# Reading a minibinder interface on RecX

The binder covered a largely helical surface of the regulatory protein RecX from Pseudomonas fluorescens. A small nonpolar patch of methionine, alanine and leucine lay there among arginines and acidic side chains. The binder, a 92-residue miniprotein, faced this surface with its first two helices and the loop between them.

Target sequence: MTAVLDTLVAVRRTAMDLLARREHGRVELTRKLRQRGAPPEMIEAALDRLTEEGLLSESRYLESFVSYRARSGYGPMRIREELGQRGLQRSDIDLALRECGIDWQEQLRDVWQRKFAGRFPADARERAKQGRFLSYRGYSMDMISRLLSGRGMDD

Starting binder sequence: MLKKFFEFFQFYTSSLRKAGAKHNPSGKKLRRFIIREAAYSEDPDEKEIFEKIYKILKKEIKKIEKSKKPNKKLLKVFKKILKKAEKILKEF

In silico complex, binder last:
Amino acid sequence: MTAVLDTLVAVRRTAMDLLARREHGRVELTRKLRQRGAPPEMIEAALDRLTEEGLLSESRYLESFVSYRARSGYGPMRIREELGQRGLQRSDIDLALRECGIDWQEQLRDVWQRKFAGRFPADARERAKQGRFLSYRGYSMDMISRLLSGRGMDD
Amino acid sequence: MLKKFFEFFQFYTSSLRKAGAKHNPSGKKLRRFIIREAAYSEDPDEKEIFEKIYKILKKEIKKIEKSKKPNKKLLKVFKKILKKAEKILKEF
Repeated sequence: MTAVLDTLVAVRRTAMDLLARREHGRVELTRKLRQRGAPPEMIEAALDRLTEEGLLSESRYLESFVSYRARSGYGPMRIREELGQRGLQRSDIDLALRECGIDWQEQLRDVWQRKFAGRFPADARERAKQGRFLSYRGYSMDMISRLLSGRGMDD
Repeated sequence: MLKKFFEFFQFYTSSLRKAGAKHNPSGKKLRRFIIREAAYSEDPDEKEIFEKIYKILKKEIKKIEKSKKPNKKLLKVFKKILKKAEKILKEF
């Protein structure tokens, strides 16, 4: 049995190469290094050092993830679930969602416009259909109800 | 080792974020270049790394200046980053 990544230098270089492509969370980066055969002790040492140096940053990862998923049409409930699965702390996730600068009601309206061409549901069956899609995309029932009960949120 | 590099990287990412340019393709390409130079330098000579960073930054600034509709915000940010790299180079 021969490890593919069997020195701390090799583990560090591989981690830096992954981080060069985009931000990562620690859990995701650990998984990728483990899949490449890196010993757990070397992974921990390399990632501790990279965090200390500021190359590995879960706050930058959170901001990037939120921004990327929102641009793909996903709402805060879906993003929160996905980041939780990636080992990020709930309080950090909630803070990132609050401070990202995204108007989630406007985002919901845009997603609804693209999927349903701005057509308000004509009956209960269509309303349930639209609600299920938007809920799956990660928007709360409160937000969806607000959207589908009128022309949307206006100030 | 590489203390100036990581300080510079923090400045780089913060500057692009504050300018709303973190998703800009030129900024992403520079991120990849900057990190790879540090990762694959066989003898980590910080001065040599910064000389390469300085060169690529000047090239990217020239590209932006020559475009038909230059992104003034991006240009301002890259010039700020270039000045930081220049300051670091003078410290060697």

All structures and binding effects described here were predicted by computation, and none was measured. Each mutant was built on the best design so far, called the template, and compared with it. Its mutations were carried forward only if it became the new template.

## Helix 1 and the surface around target Leu55

With binder Ala19 to Gly, predicted engagement with the target faded sharply. Ala19 lay in helix 1 and made no steady target contact, yet the mutant could not be placed on RecX with confidence. No lost contact explained this. Glycine favors helices much less than alanine does, and here it came just before binder Gly20, so the end of the helix may have become too flexible.

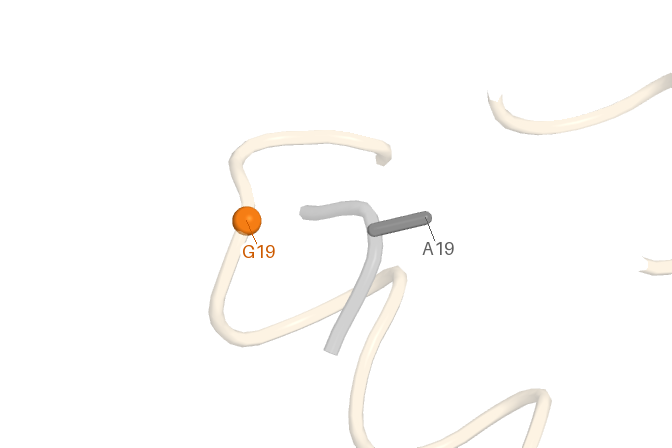
Binder Ala19 to Gly is laid onto the template's pose, with no target residue near enough to draw; close-ups show old side chains in gray, new ones in orange and target residues in blue. The close-ups each come from a single predicted structure, whose polar contacts are dashed; the text goes by what most predictions agree on, which may be fewer bonds.

When the binder took on Phe6 to His and Phe9 to Gln, its predicted engagement was severely impaired. In helix 1, Phe6 had rested against target Glu53 and Leu55, and Phe9 against the same leucine. The mutant had no reliable binding position. Two polar replacements probably made a poor cover for a nonpolar leucine, although this pair could not show how much each mattered.

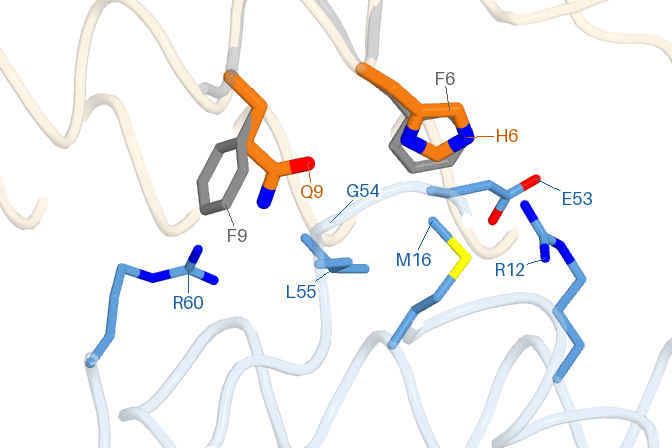
Binder Phe6 to His and Phe9 to Gln are laid onto the template's pose near target Arg12, Met16, Glu53, Gly54, Leu55 and Arg60.

## Helix 2 and the surface around target Met16

For binder Ala39 to Leu, the predicted binding outlook was strongly negative. Ala39, in helix 2, had touched target Met16 while its backbone formed a hydrogen bond with target Arg13. With leucine, the model settled on no convincing complex. A backbone hydrogen bond requires the helix itself to come close, and the larger side chain may have prevented that approach.

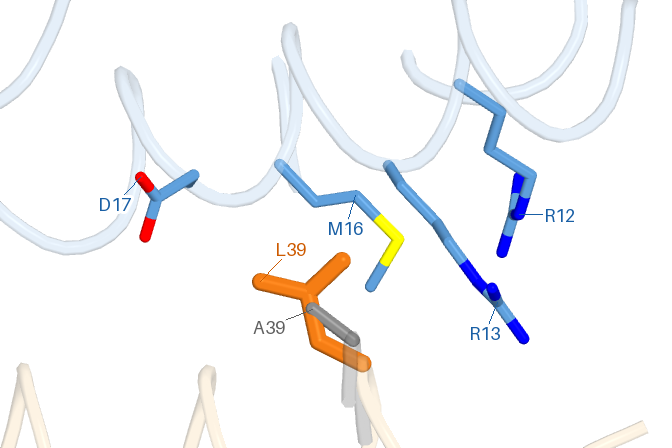
Binder Ala39 to Leu is shown with target Arg12, Arg13, Met16 and Asp17.

One would have expected the mutant with binder Phe6 to Tyr and Arg36 to Asn to bind far more weakly than the template. Its placement was uncertain. Tyrosine kept the ring that had met target Glu53 and Leu55 but added a polar hydroxyl, while the short, neutral asparagine could not reproduce the salt bridge from Arg36, in helix 2, to target Asp17. Either mutation, or both, could have been responsible.

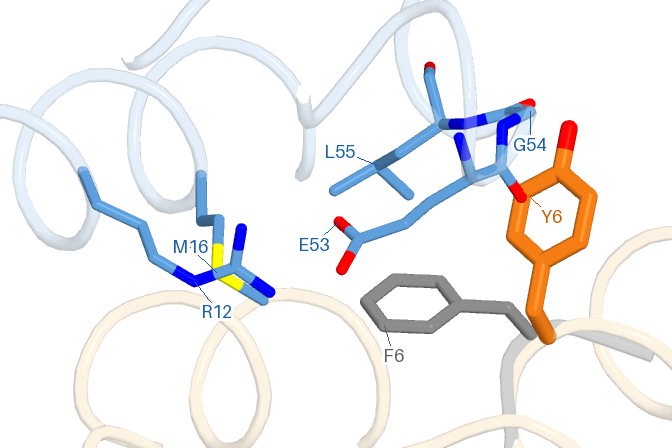
Binder Phe6 to Tyr is laid onto the template's pose near target Arg12, Met16, Glu53, Gly54 and Leu55.

The mutant with binder Ile35 to Val was predicted to bind better, and it became the template. Ile35 in helix 2 had sat against target Met16, Ala20 and Leu55, and valine kept all three partners. The contacts therefore did not account for the gain. Valine is branched and nonpolar like isoleucine but has one carbon fewer, so it may have fitted the patch more comfortably.

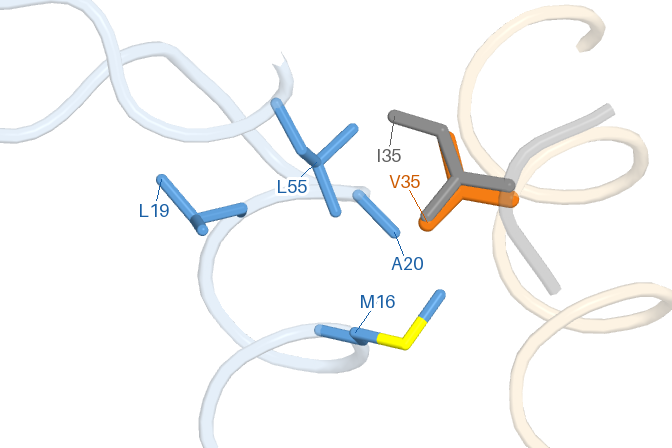
Binder Ile35 to Val is shown with target Met16, Leu19, Ala20 and Leu55.

## Along the length of helix 1

With binder Phe6 to Ile, modelled engagement fell steeply from that of the Val35 template. Where phenylalanine had lain against target Glu53 and Leu55, isoleucine gave no dependable arrangement of the two proteins. Since both residues are hydrophobic, nonpolar character alone seemed insufficient. The reach and flat face of the ring probably mattered too.

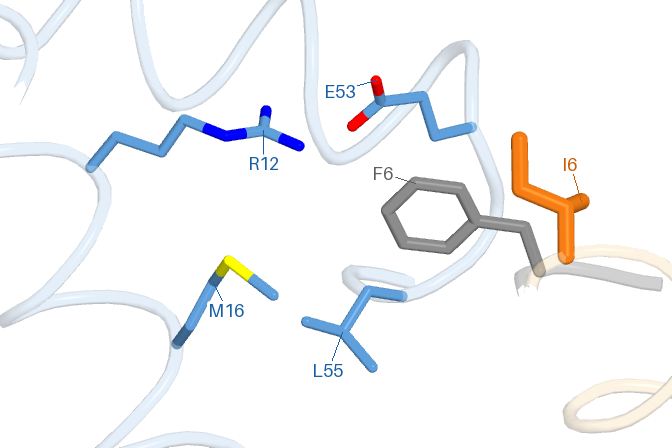
Binder Phe6 to Ile is laid onto the template's pose near target Arg12, Met16, Glu53 and Leu55.

When binder Ala19 to Gly was introduced alongside Val35, predicted engagement was again badly impaired. The alanine still had no steady partner on RecX, and the glycine mutant again lacked a trustworthy pose. The change in helix 2 had evidently not removed the sensitivity at this position.

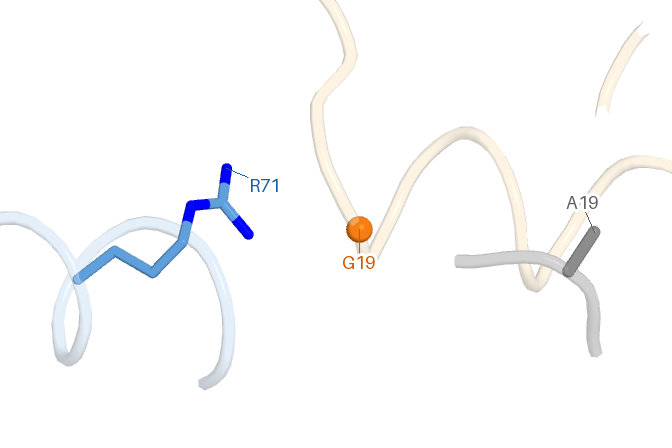
Binder Ala19 to Gly is laid onto the template's pose near target Arg71.

For binder Phe9 to Gln alone, the computed binding outlook was very poor. Phe9 had covered target Leu55, and with glutamine no binding position could be assigned confidently. This separated one mutation from the earlier pair: replacing Phe9 was enough for a large predicted loss, plausibly because an amide cannot shield a leucine as a phenyl ring does.

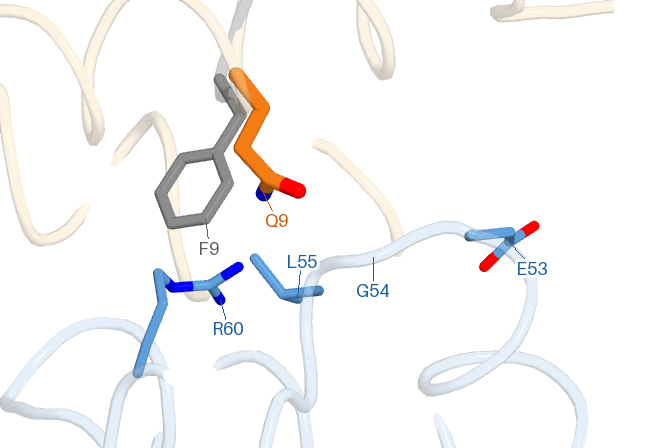
Binder Phe9 to Gln is laid onto the template's pose near target Glu53, Gly54, Leu55 and Arg60.

The mutant with binder Gln10 to Asp was expected to bind much more weakly than the template. Gln10 only grazed target Gly54 in this template, and aspartate made no steady contact. So slight a contact hardly explained so large a loss. In the starting design, however, Gln10 had formed a hydrogen bond with target Arg60. Aspartate may have been too short for that role, and its negative charge may have been unwelcome near target Glu53.

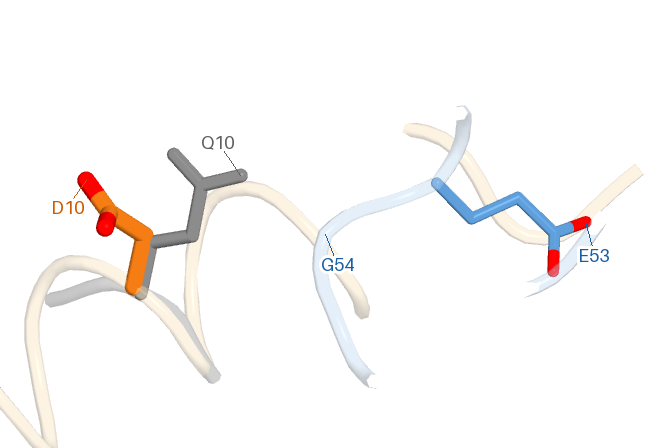
Binder Gln10 to Asp is shown with target Glu53 and Gly54.

## The loop and the charged rim

The mutant with binder Lys22 to Ser and Lys29 to Arg was predicted to bind better, and it replaced the template, carrying both mutations forward with Val35. Lys22, in the loop, had formed a salt bridge with target Glu63, whereas serine had no steady partner. Position 29, in helix 2, made no lasting target contact as either lysine or arginine. The contacts did not explain the gain, and neither mutation could be credited alone. The salt bridge appeared dispensable, perhaps because binder Arg17 also paired with Glu63.

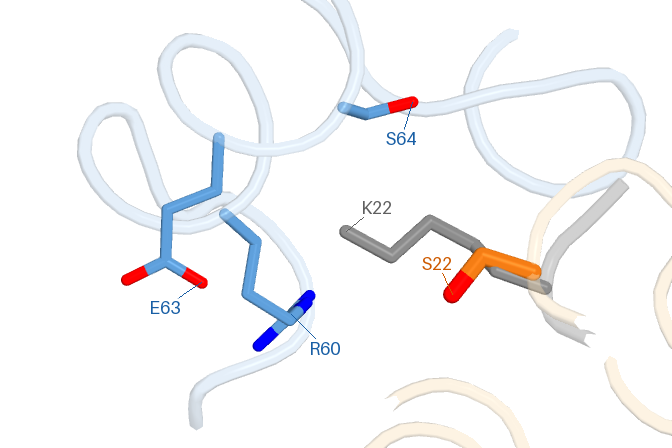
Binder Lys22 to Ser is shown with target Arg60, Glu63 and Ser64.

With binder Thr13 to Leu and Ala39 to Leu, computed engagement dropped far below that of the new template. Thr13, in helix 1, had lightly brushed target Glu23 and Arg60, and Ala39 had met target Arg13 and Met16 as before. The mutant's position on RecX was unresolved. Leucine at 39 had already been costly alone, so little could be concluded about leucine at 13.

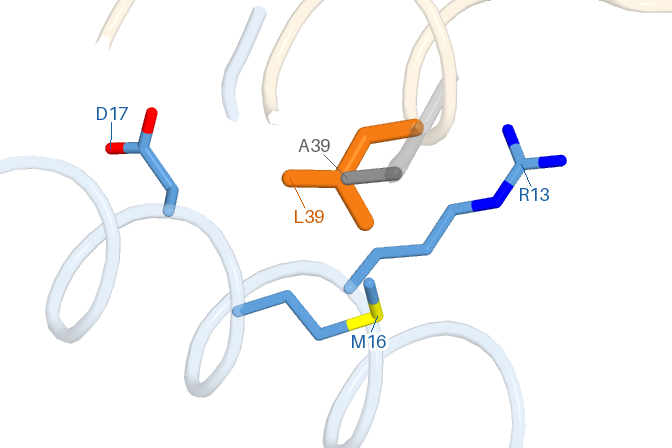
Binder Ala39 to Leu is shown with target Arg13, Met16 and Asp17.

When this template took on binder Phe9 to Gln, modelled engagement was greatly impaired. The ring that had packed against target Leu55 was gone, and again no credible pose emerged. Ser22 and Arg29 did not make up for it.

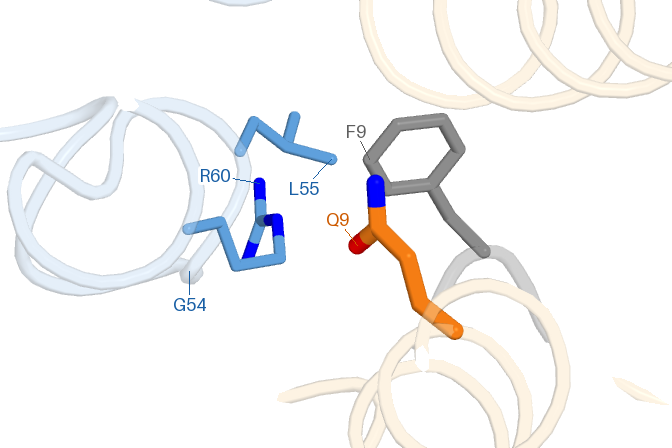
Binder Phe9 to Gln is shown with target Gly54, Leu55 and Arg60.

For binder Arg17 to Asn, the predicted binding outlook was decidedly unfavorable. Arg17, in helix 1, had formed a salt bridge with target Glu63, while asparagine only skimmed target Arg60 and Glu63. In the loop, binder His23 also lost its packing against target Ser64 and its hydrogen bond to target Ser67. With Lys22 already gone, the long, positive arginine may have been the remaining tether to Glu63, helping to position the loop.

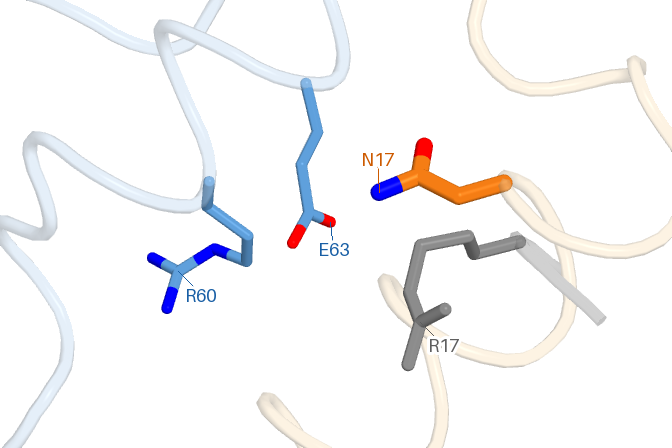
Binder Arg17 to Asn is shown with target Arg60 and Glu63.

## Where both helices met the target

One would have expected the mutant with binder Phe9 to Gln and Ala19 to Gly to bind far less tightly than the template. It gave up the ring against target Leu55 together with an alanine that had no steady target contact, and it could not be positioned reliably. Each mutation had caused a large predicted loss alone, and combining them offered no rescue.

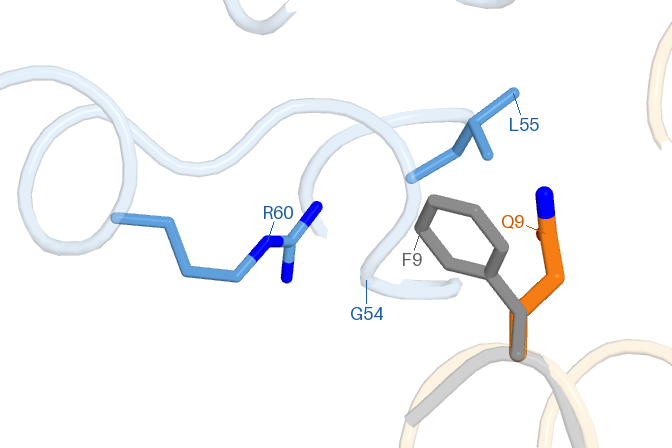
Binder Phe9 to Gln is laid onto the template's pose near target Gly54, Leu55 and Arg60.

The mutant with binder Ala39 to Leu alone was predicted to bind much worse than the template. This time its contacts could be read. Leucine packed against target Arg13, Met16 and Asp17, but the backbone hydrogen bond to Arg13 disappeared. Binder Tyr40 lost its packing against target Asp17, and binder His23 its hydrogen bond to target Ser67. The extra bulk seemed to gain local contact at the price of shifting the binder.

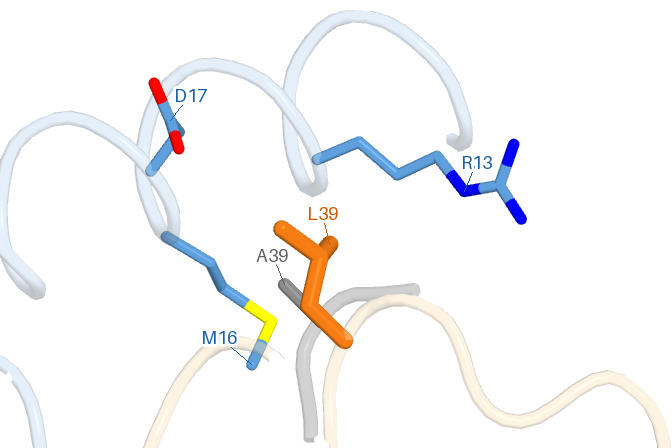
Binder Ala39 to Leu is shown with target Arg13, Met16 and Asp17.

With binder Phe6 to Ile on this template, predicted engagement weakened greatly. Isoleucine still touched target Glu53 and Leu55, as phenylalanine had, but binder His23 lost its packing against target Ser64 and its hydrogen bond to target Ser67. Binder Arg31 also no longer lay close to target Arg60, and easing that like-charge encounter evidently did not compensate. These distant changes suggested that the ring helped set the angle of the whole binder.

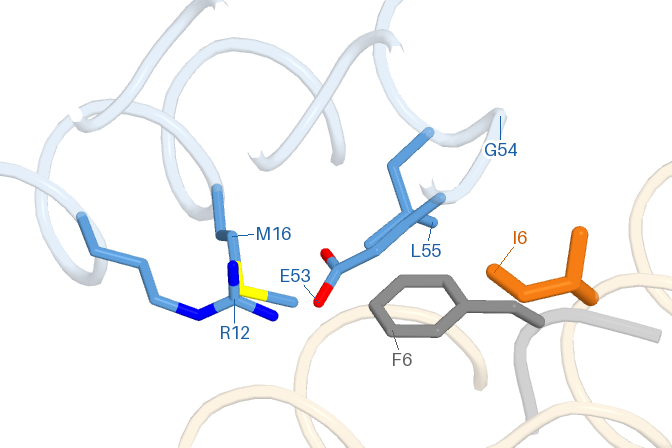
Binder Phe6 to Ile is shown with target Arg12, Met16, Glu53, Gly54 and Leu55.

When this template took on binder Ala19 to Gly, its predicted engagement was heavily impaired. As before, there was no steady target contact to lose, yet the complex became uncertain. The same result on each template supported the inference that this alanine served the binder's own shape.

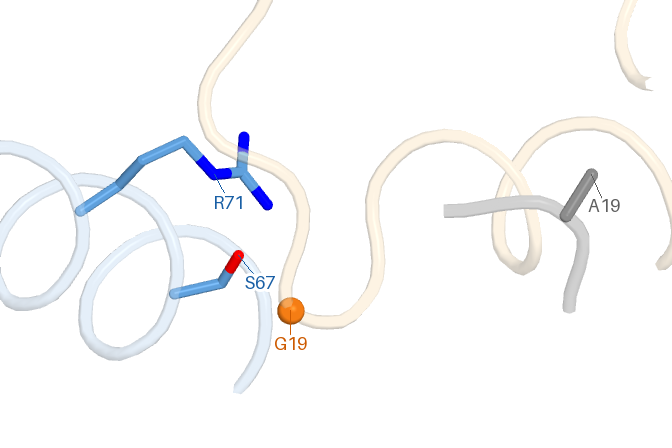
Binder Ala19 to Gly is laid onto the template's pose near target Ser67 and Arg71.

## What the target wanted from a binder

The best design carried Ile35 to Val, Lys22 to Ser and Lys29 to Arg. It was predicted to bind far better than the starting design, and its interface was modelled with confidence.

Final binder sequence: MLKKFFEFFQFYTSSLRKAGASHNPSGKRLRRFIVREAAYSEDPDEKEIFEKIYKILKKEIKKIEKSKKPNKKLLKVFKKILKKAEKILKEF

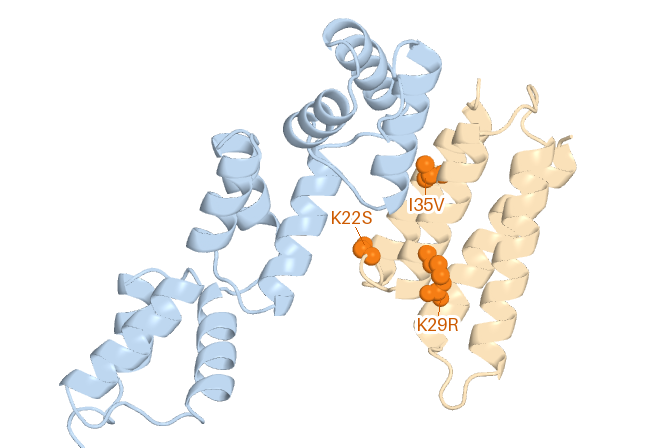
The final complex is shown with the target in pale blue, the binder in pale orange and the side chains that differ from the start as orange spheres.

On the nonpolar patch, the predictions favored phenylalanine at binder positions 6 and 9 against target Leu55, and a compact valine at 35 against target Met16, Ala20 and Leu55. At binder position 39 they favored alanine, small enough to let the backbone reach target Arg13.

Around the rim, they favored a long, positive side chain at binder position 17 for target Glu63, and glutamine over aspartate at 10, where the final design had a hydrogen bond to target Arg60. Binder His23 lay against target Ser64, Ser67, Tyr68 and Arg71. Binder Arg31 formed hydrogen bonds with the backbone of target Leu19 and Ala20 and a salt bridge with target Glu23. Binder Arg36 and Tyr40 met target Asp17, and binder Glu42 paired with target Arg13. None of these last five binder residues was mutated alone, so their individual worth remained untested.

The predictions argued against isoleucine at binder position 6, a polar amide at 9, aspartate at 10, a short neutral residue at 17, glycine at 19 and added bulk at 39. Overall, they favored side chains that fitted closely and preserved the binder's shape and position over those that merely touched more of RecX.